# Fitting a nanobody to a ParB/Sulfiredoxin domain-containing protein

A helix-borne tryptophan is the most distinctive residue of this site on our target, a ParB/Sulfiredoxin domain-containing protein. Helices also supply an isoleucine, a valine and a pair of phenylalanines, while loops and strands add polar groups.

Target sequence: MTQGLAPLISSQRFIDESRVAEKAARFDVFIVRVADVMLRGKPYRILIDGHHNLAAARHAGVEPVWRGPTSKWRRIQARTRPAVFEAFLINNLTDSDWYFVDTGEVVVDLLPLASEETP

Starting nanobody: DVQLQESGGGLVQAGGSLRLSCAASGSIDDFLLVGWWRQAPGKEREFVARILFGTNIKLADSVKGRFTISIDSAENTLALQMNRLKPEDTAVYYCFAFDTGSYWGQGTQVTVSS

The predicted pose of the binder on its target:
């Protein structure tokens, strides 16, 4: 059981700061989608969508509106063997890197092992 | 089972452009990940570009600024626009998709002459 919230991670490394500032000035509501996952025995929250919305909400000092996974995500996860879905998340993402959203640092525990490298 | 078919490959001079397309037997919008990998002779298959979760685009560093990946929902295809092509882009390009499993196309040859 994780103490407090599991770390928020993303496969998207870069944020357009001018777009963030524009959104923060124009909108009051910022929808952010996350999925709770277990990867290599550790809990994470994957940022599925709303990267600029999350940054804009923080810039504006407003709590984002948190949403769960999409119906597409839920459908595919439900039809996929758990080990295959986990391997997809770890091994089929490009350059093999997940990043902590809050710090931008690589999640070292999720780097592909040589035996797990995807095509 | 999902079937993927690439098209648009060919011979082009350095500096030229090509547009690759990948047609899917099911809806291209239903995959969690779609993308392009390539394999040059004597080298391992390498990542080129992908769209994850329908919105998250990533390109390999070697193609950033030159290649663009997109989905054409009306045509039900995944596209790779390749500009300012270099001889080192010469490879067989494979379409890839993930739904409940991994699916590969048969590949299309791109040859860039100097």
């Amino acid at each position: 059981m994780t103490q407090g919230l599991a770390p928020l991670i993303s496969s998207q490394r870069f944020i357009d700061e001018s777009r963030v500032a524009e959104k923060a000035a124009r909108f009051d509501v910022f929808i952010v989608r996350v999925a709770d996952v277990m990867l290599r025995g550790k809990p994470y929250r994957i940022l599925i969508d709303g990267h600029h919305n999350l940054a804009a909400a923080r810039h504006a000092g407003v709590e984002p509106v948190w949403r769960g996974p999409t119906s597409k995500w839920r459908r595919i996860q439900a039809r996929t063997r758990p080990a295959v879905f986990e391997a997809f998340l770890i091994n089929n993402l490009t350059d093999s890197d997940w990043y902590f959203v809050d710090t931008g640092e690589v999640v070292v525990d999720l780097l592909p092992l040589a035996s797990e490298e995807t095509p | 089972d999902v079937q993927l078919q690439e098209s648009g490959g060919g011979l082009v001079q350095a500096g030229g452009s090509l547009r690759l397309s990948c047609a899917a037997s099911g809806s291209i919008d239903d995959f969690l990940l779609v993308g392009w990998w390539r394999q040059a002779p004597g080298k391992e298959r390498e990542f080129v570009a992908r769209i994850l979760f329908g919105t998250n685009i990533k390109l390999a560093d070697s193609v950033k600024g030159r290649f663009t990946i997109s989905i054409d929902s009306a045509e039900n295809t995944l596209a790779l626009q390749m500009n300012r092509l270099k001889p080192e882009d010469t490879a067989v390009y494979y379409c890839f998709a993930f739904d409940t499993g991994s699916y590969w196309g048969q590949g299309t040859q791109v040859t860039v002459s100097s």

Numbering runs sequentially along each chain and follows no antibody scheme. All structures and changes in binding here are computed, not measured. Each design is made from the running best, initially the starting nanobody, and compared with it.

## 1. L32Y/L52F

The L32Y/L52F design comes out far behind in the prediction. In the starting binder, Leu32 of CDR1 nestles among the target's Trp73, Ile76, Phe85 and Phe88, and Leu52 of CDR2 meets target Leu93. Aromatic rings may be too bulky here, but the variant cannot be placed reliably, and neither swap is isolated.

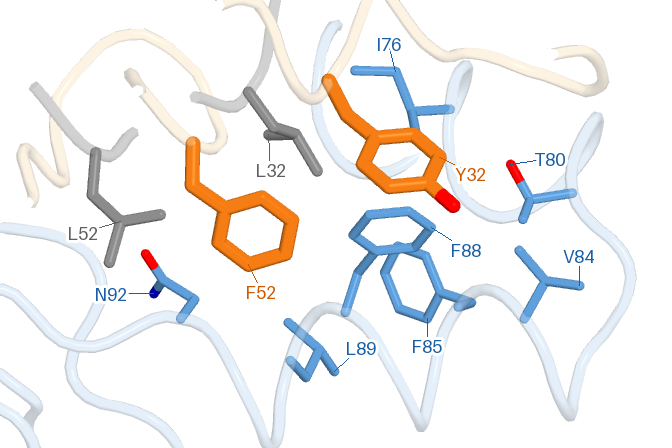
L32Y/L52F, with old side chains gray, new ones orange and target residues blue, including Ile76, Phe85 and Phe88. In every panel, a dashed line is a polar contact in that particular model; the discussion ignores those that don't recur across predictions.

## 2. F98T

F98T is predicted to be severely damaging. The binder's Phe98, in CDR3, lies against target Val84 and Phe88. Threonine is small and partly polar, so it probably leaves that hydrophobic surface uncovered, although no dependable structure confirms this.

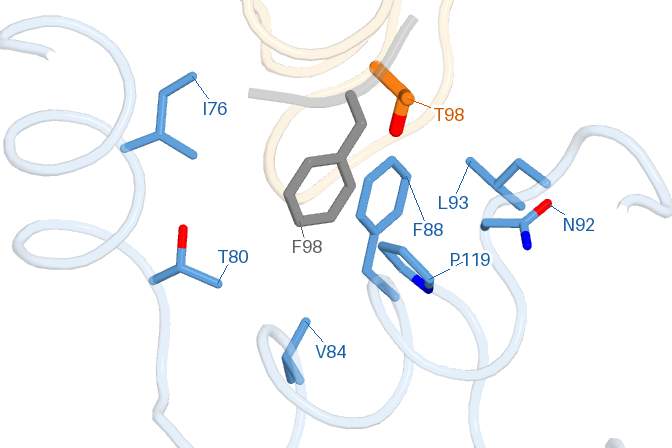
F98T with target residues including Ile76, Val84 and Phe88.

## 3. D29L/L52F/T55W

The calculation strongly disfavors D29L/L52F/T55W. Binder Asp29 hydrogen-bonds to target Lys72 through its backbone, which leucine could in principle also do. In CDR2, Leu52 touches target Leu93, and Thr55 grazes target Ile48 and Asp49. The new rings may crowd this loop, but their placement is uncertain.

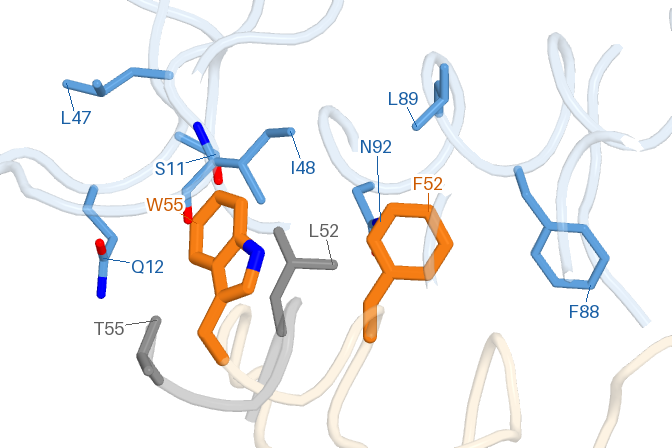
L52F and T55W with target residues including Ser11, Gln12, Ile48 and Phe88.

## 4. S102G

S102G is predicted to be tolerated, with essentially no change. Ser102 of CDR3 only brushes target Asn92, and glycine makes no lasting contact. Elsewhere, binder Leu32 reaches target Lys72, and binder Trp37 and Phe96 replace Leu52 against target Leu93. The reshuffle brings no net gain, so the swap is not kept.

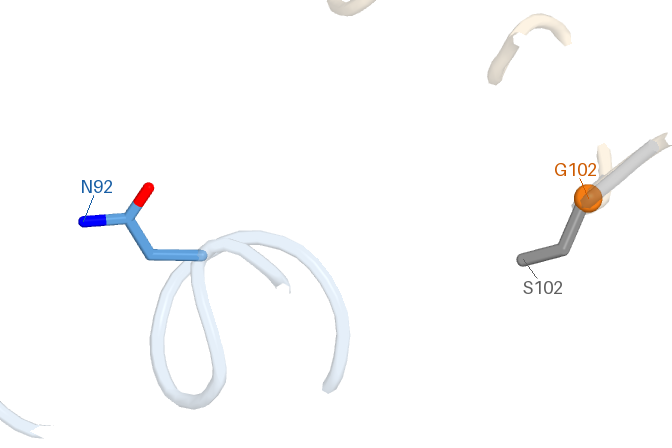
S102G beside target Asn92.

## 5. F98Y

With F98Y, the nanobody is much less likely to bind, by the model. Tyrosine adds only a hydroxyl to the ring that rests on target Val84 and Phe88, yet no trustworthy complex emerges. As with threonine, a polar group may be costly in these nonpolar surroundings, or there may be no room for it.

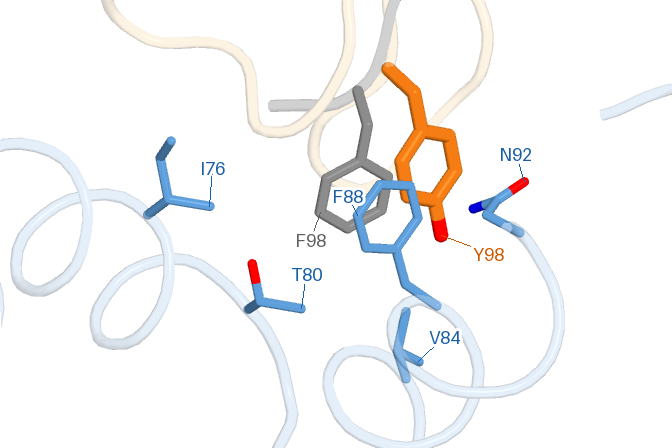
F98Y with target residues including Thr80, Val84 and Phe88.

## 6. T100Q

The predicted effect of T100Q is strongly negative. Thr100 of CDR3 leans on target Arg79. Its compact, branched shape may fit there better than a long, flexible glutamine, whose contacts remain unresolved.

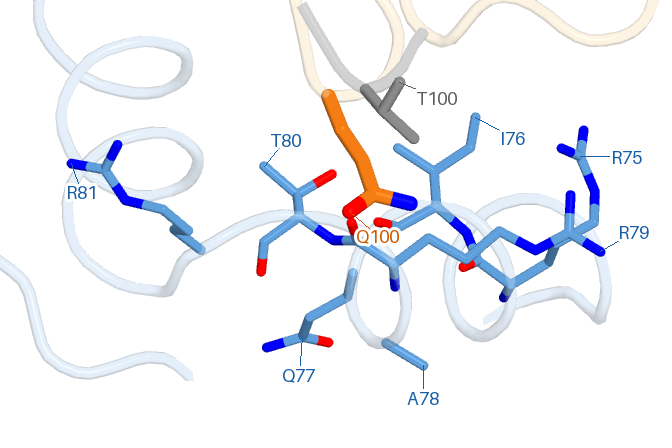
T100Q overlaid on the earlier pose, with target Arg75 through Arg81.

## 7. F53A/F98I/T100D

F53A/F98I/T100D comes out behind in the prediction. Before the swaps, binder Phe53 covers target Ile46, Ile48 and Trp73, binder Phe98 covers target Val84 and Phe88, and binder Thr100 meets target Arg79. Aspartate could conceivably pair with that arginine, but no reliable structure shows it. Lost hydrophobic contact may contribute, though no single swap can be blamed.

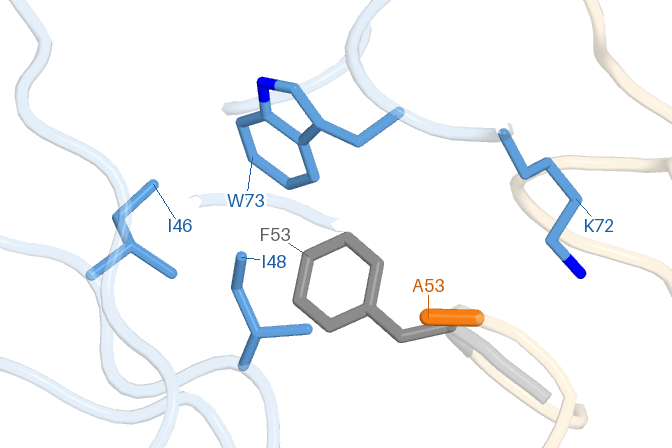
F53A overlaid on the earlier pose, with target Ile46, Ile48, Lys72 and Trp73.

## 8. L32F/D99E

L32F/D99E is heavily disfavored by the calculation. Asp99 of CDR3 lies just within reach of target Ile76 and Thr80, whereas binder Leu32 sits squarely on the hydrophobic helical patch. Phenylalanine preserves that nonpolar character, so shape may be the problem. With the complex unresolved, the longer glutamate is also a suspect.

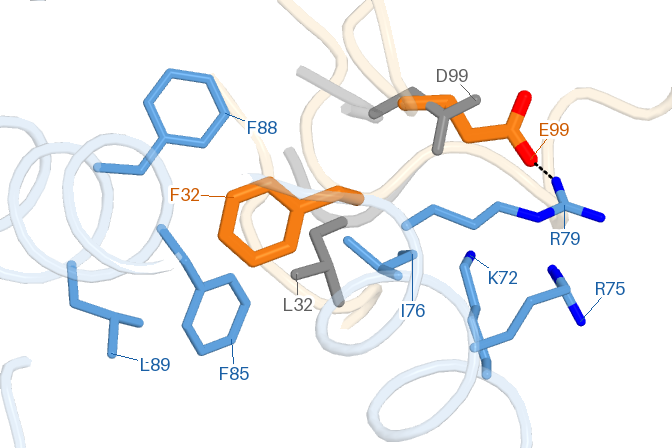
L32F/D99E with target residues including Ile76, Arg79, Phe85 and Phe88.

## 9. L32D/L52H/F53T

For L32D/L52H/F53T, the predicted effect is large and negative. Binder Leu32, Leu52 and Phe53 all face nonpolar target residues, including Phe85, Leu93 and Ile48 respectively. Their replacements are more polar and yield no settled arrangement. Burying aspartate's charge at position 32 is plausibly expensive.

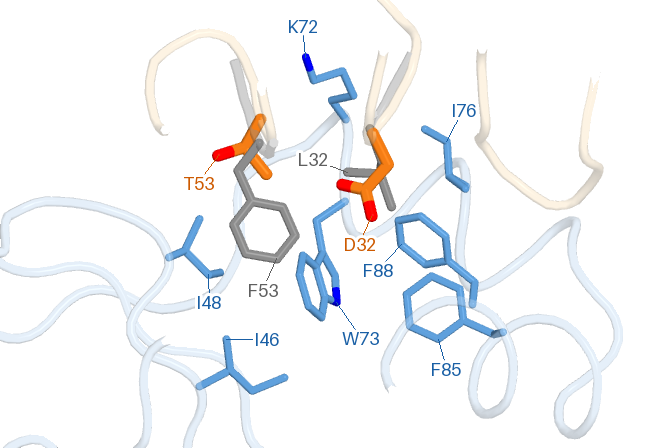
L32D and F53T overlaid on the earlier pose, with target residues including Ile48, Trp73 and Phe85.

## 10. R50W/K58R/S102A

R50W/K58R/S102A falls far behind in the prediction. In CDR2, Arg50 hydrogen-bonds to target Ser11 and lies along target Thr94, while Lys58 forms a salt bridge with target Asp95. The new contacts are unclear. Since binder position 102 tolerates glycine, disruption of the polar CDR2 contacts seems the likelier cause.

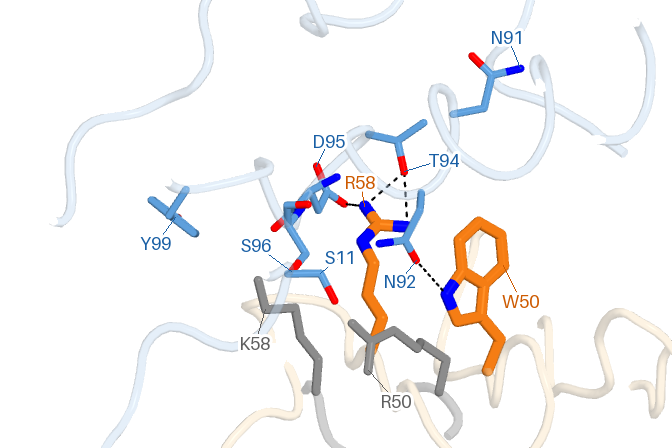
K58R and R50W with target residues including Ser11, Thr94 and Asp95.

## 11. G54D

G54D is predicted to be advantageous. Gly54 of CDR2 scarcely reaches target Lys72, but aspartate forms a salt bridge with it. Binder Phe47 also gains contact with target Asp95. The benefit probably comes from adding a complementary charge where there was no side chain to lose. This design becomes the running best.

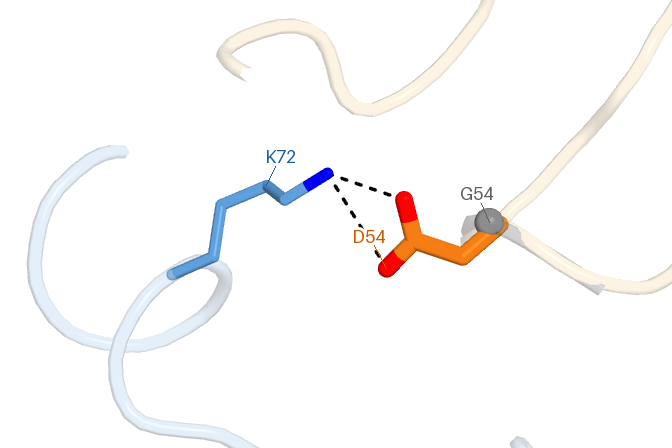
G54D beside target Lys72.

## 12. L32A/L33I/S102L

By the model, L32A/L33I/S102L is far less likely to bind. In the running best, Leu32 fills the helical patch, Leu33 touches target Phe88 and Asn92, and Ser102 has no regular partner. Alanine may leave a gap and isoleucine's branching may alter the fit, but the modelled complex is too uncertain to tell.

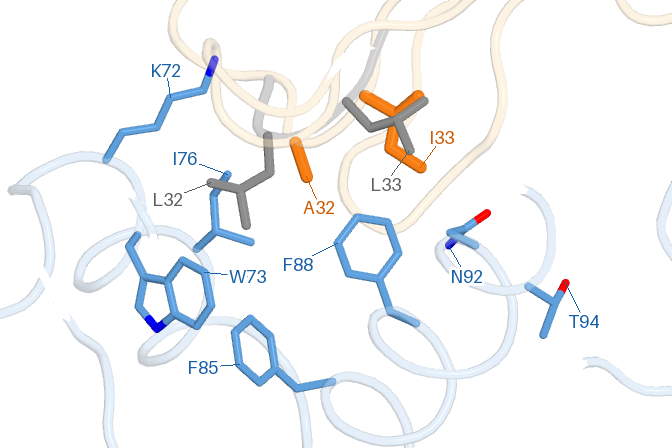
L32A and L33I with target residues including Trp73, Phe88 and Asn92.

## 13. F53D

F53D comes out ahead in the prediction. Binder Phe53 rests on target Ile48 and Trp73, whereas Asp53 sits against target Thr70 and hydrogen-bonds to it. Meanwhile, binder Leu52 gains target Trp73, binder Phe98 gains target Phe85, and binder Leu33 trades target Asn92 for Leu93. The ring seems dispensable when a polar bond replaces it and a neighbor covers the tryptophan. F53D joins G54D in the running best.

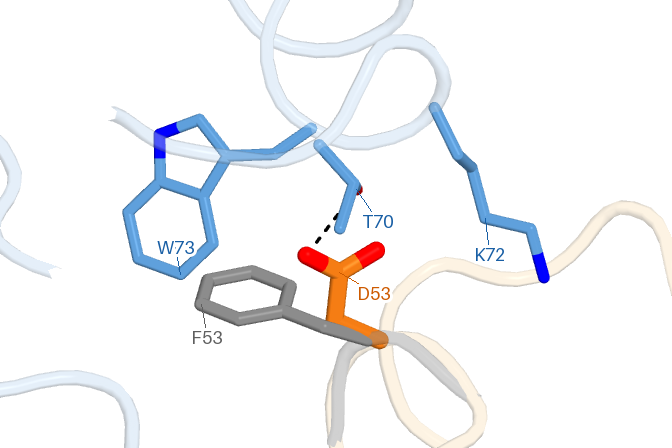
F53D with target Thr70, Lys72 and Trp73, the old binder overlaid on the new pose.

## 14. D30S/K58H

The calculation favors D30S/K58H. Binder position 30 stays on the fringe of target Lys72 and Ile76. Binder Lys58 bonds to the backbone of target Ser11 and pairs with target Asp95; His58 instead presses against target Gln12 and Asp95, hydrogen-bonding to both. Framework Trp37 also gains target Asn92. Histidine's polar ring may suit these loops, though its share is not isolated. Both swaps are carried forward.

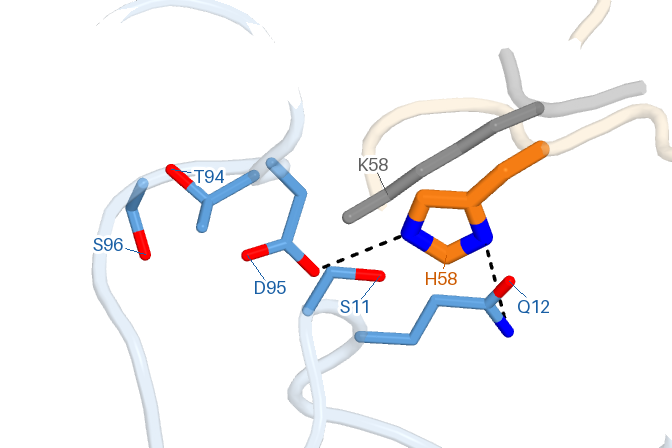
K58H with target residues including Ser11, Gln12 and Asp95.

## 15. L33N/F96Y/G101L

L33N/F96Y/G101L comes out about level in the prediction. At binder position 33, asparagine keeps target Phe88 but loses Leu93. At 96, tyrosine keeps target Asn92 and adds Phe88, which binder Leu32 releases. Leucine at 101 gives up glycine's faint touch on target Val84. Gains and losses may cancel, and the running best stands.

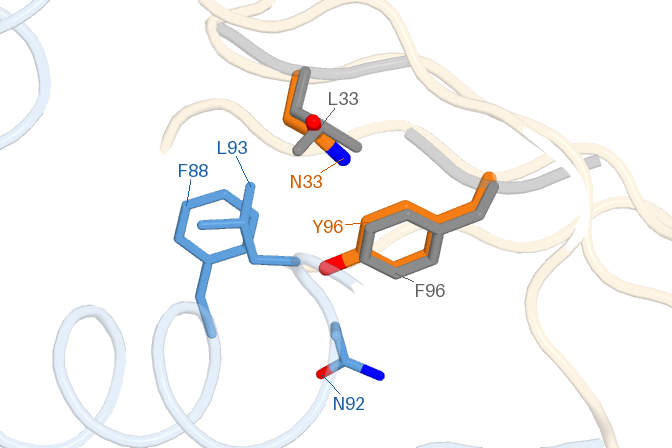
L33N and F96Y with target Phe88, Asn92 and Leu93.

## 16. L32P/F96L/G101L

L32P/F96L/G101L is predicted to be very damaging. Beforehand, binder Leu32 occupies the helical patch, Phe96 meets target Asn92, and Gly101 skims target Val84. No convincing complex results. G101L also appears in the tolerated design 15, so suspicion falls on the other swaps, especially proline, which could distort CDR1.

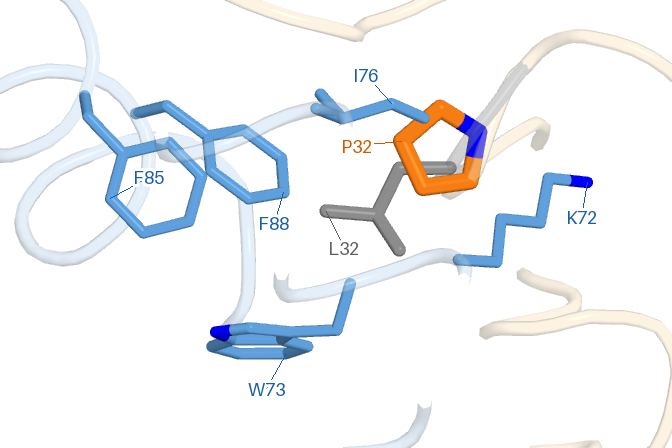
L32P overlaid on the earlier pose, with target Lys72, Trp73, Ile76, Phe85 and Phe88.

## 17. V34M/G101N/S102G

The predicted effect of V34M/G101N/S102G is positive. Binder position 34 has no persistent target contact before or after, 101 still only grazes target Val84, and 102 loses its slight touch on target Asn92. These contacts do not explain the gain, and S102G alone is neutral in the starting nanobody. All three swaps are kept.

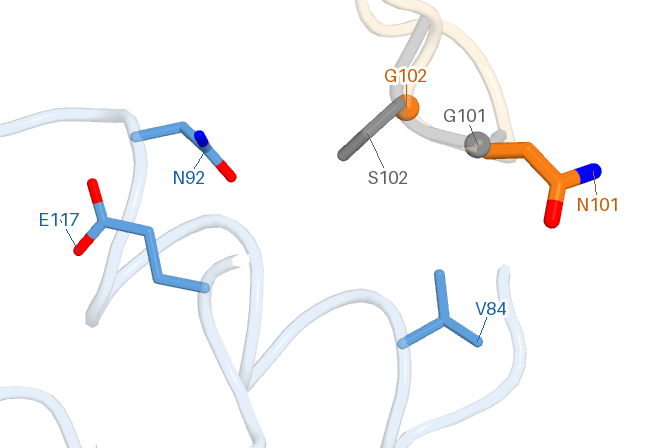
G101N and S102G with target Val84, Asn92 and Glu117.

## The resulting nanobody

Design 17 is the overall best, far ahead of the start in the prediction and with a confidently modelled interface. It carries D30S/V34M/F53D/G54D/K58H/G101N/S102G.

Final sequence: DVQLQESGGGLVQAGGSLRLSCAASGSIDSFLLMGWWRQAPGKEREFVARILDDTNIHLADSVKGRFTISIDSAENTLALQMNRLKPEDTAVYYCFAFDTNGYWGQGTQVTVSS

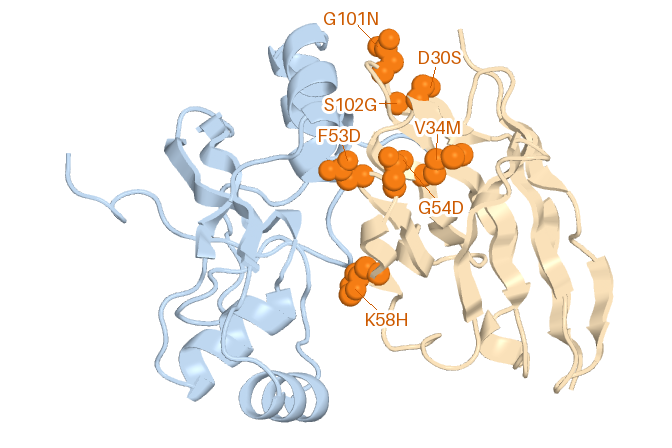
The final complex, target pale blue and binder pale orange, with side chains that differ from the start as orange spheres.

## What this target wants

The predictions favor a closely fitted hydrophobic center. Binder Leu32 and Phe98 together cover target Trp73, Ile76, Val84, Phe85 and Phe88, supported by binder Leu33 and Leu52, while the compact Thr100 meets target Arg79. Single swaps argue against threonine or tyrosine at 98 and glutamine at 100. Every design that replaces Leu32, Leu52 or Arg50 falls far behind, though always with other swaps present.

Around that center, the predictions favor polar CDR2 side chains with specific partners: aspartate at 53 for target Thr70, aspartate at 54 for target Lys72 and, less certainly, histidine at 58 for target Gln12 and Asp95. The favored design also holds target Lys72 with the backbone of binder residues 29 and 31, and target Ile48 and Asp49 with binder Asn56. By the model, it pays to match polar partners in CDR2, avoid adding bulky rings there, and preserve the size and nonpolar character of Leu32 and Phe98.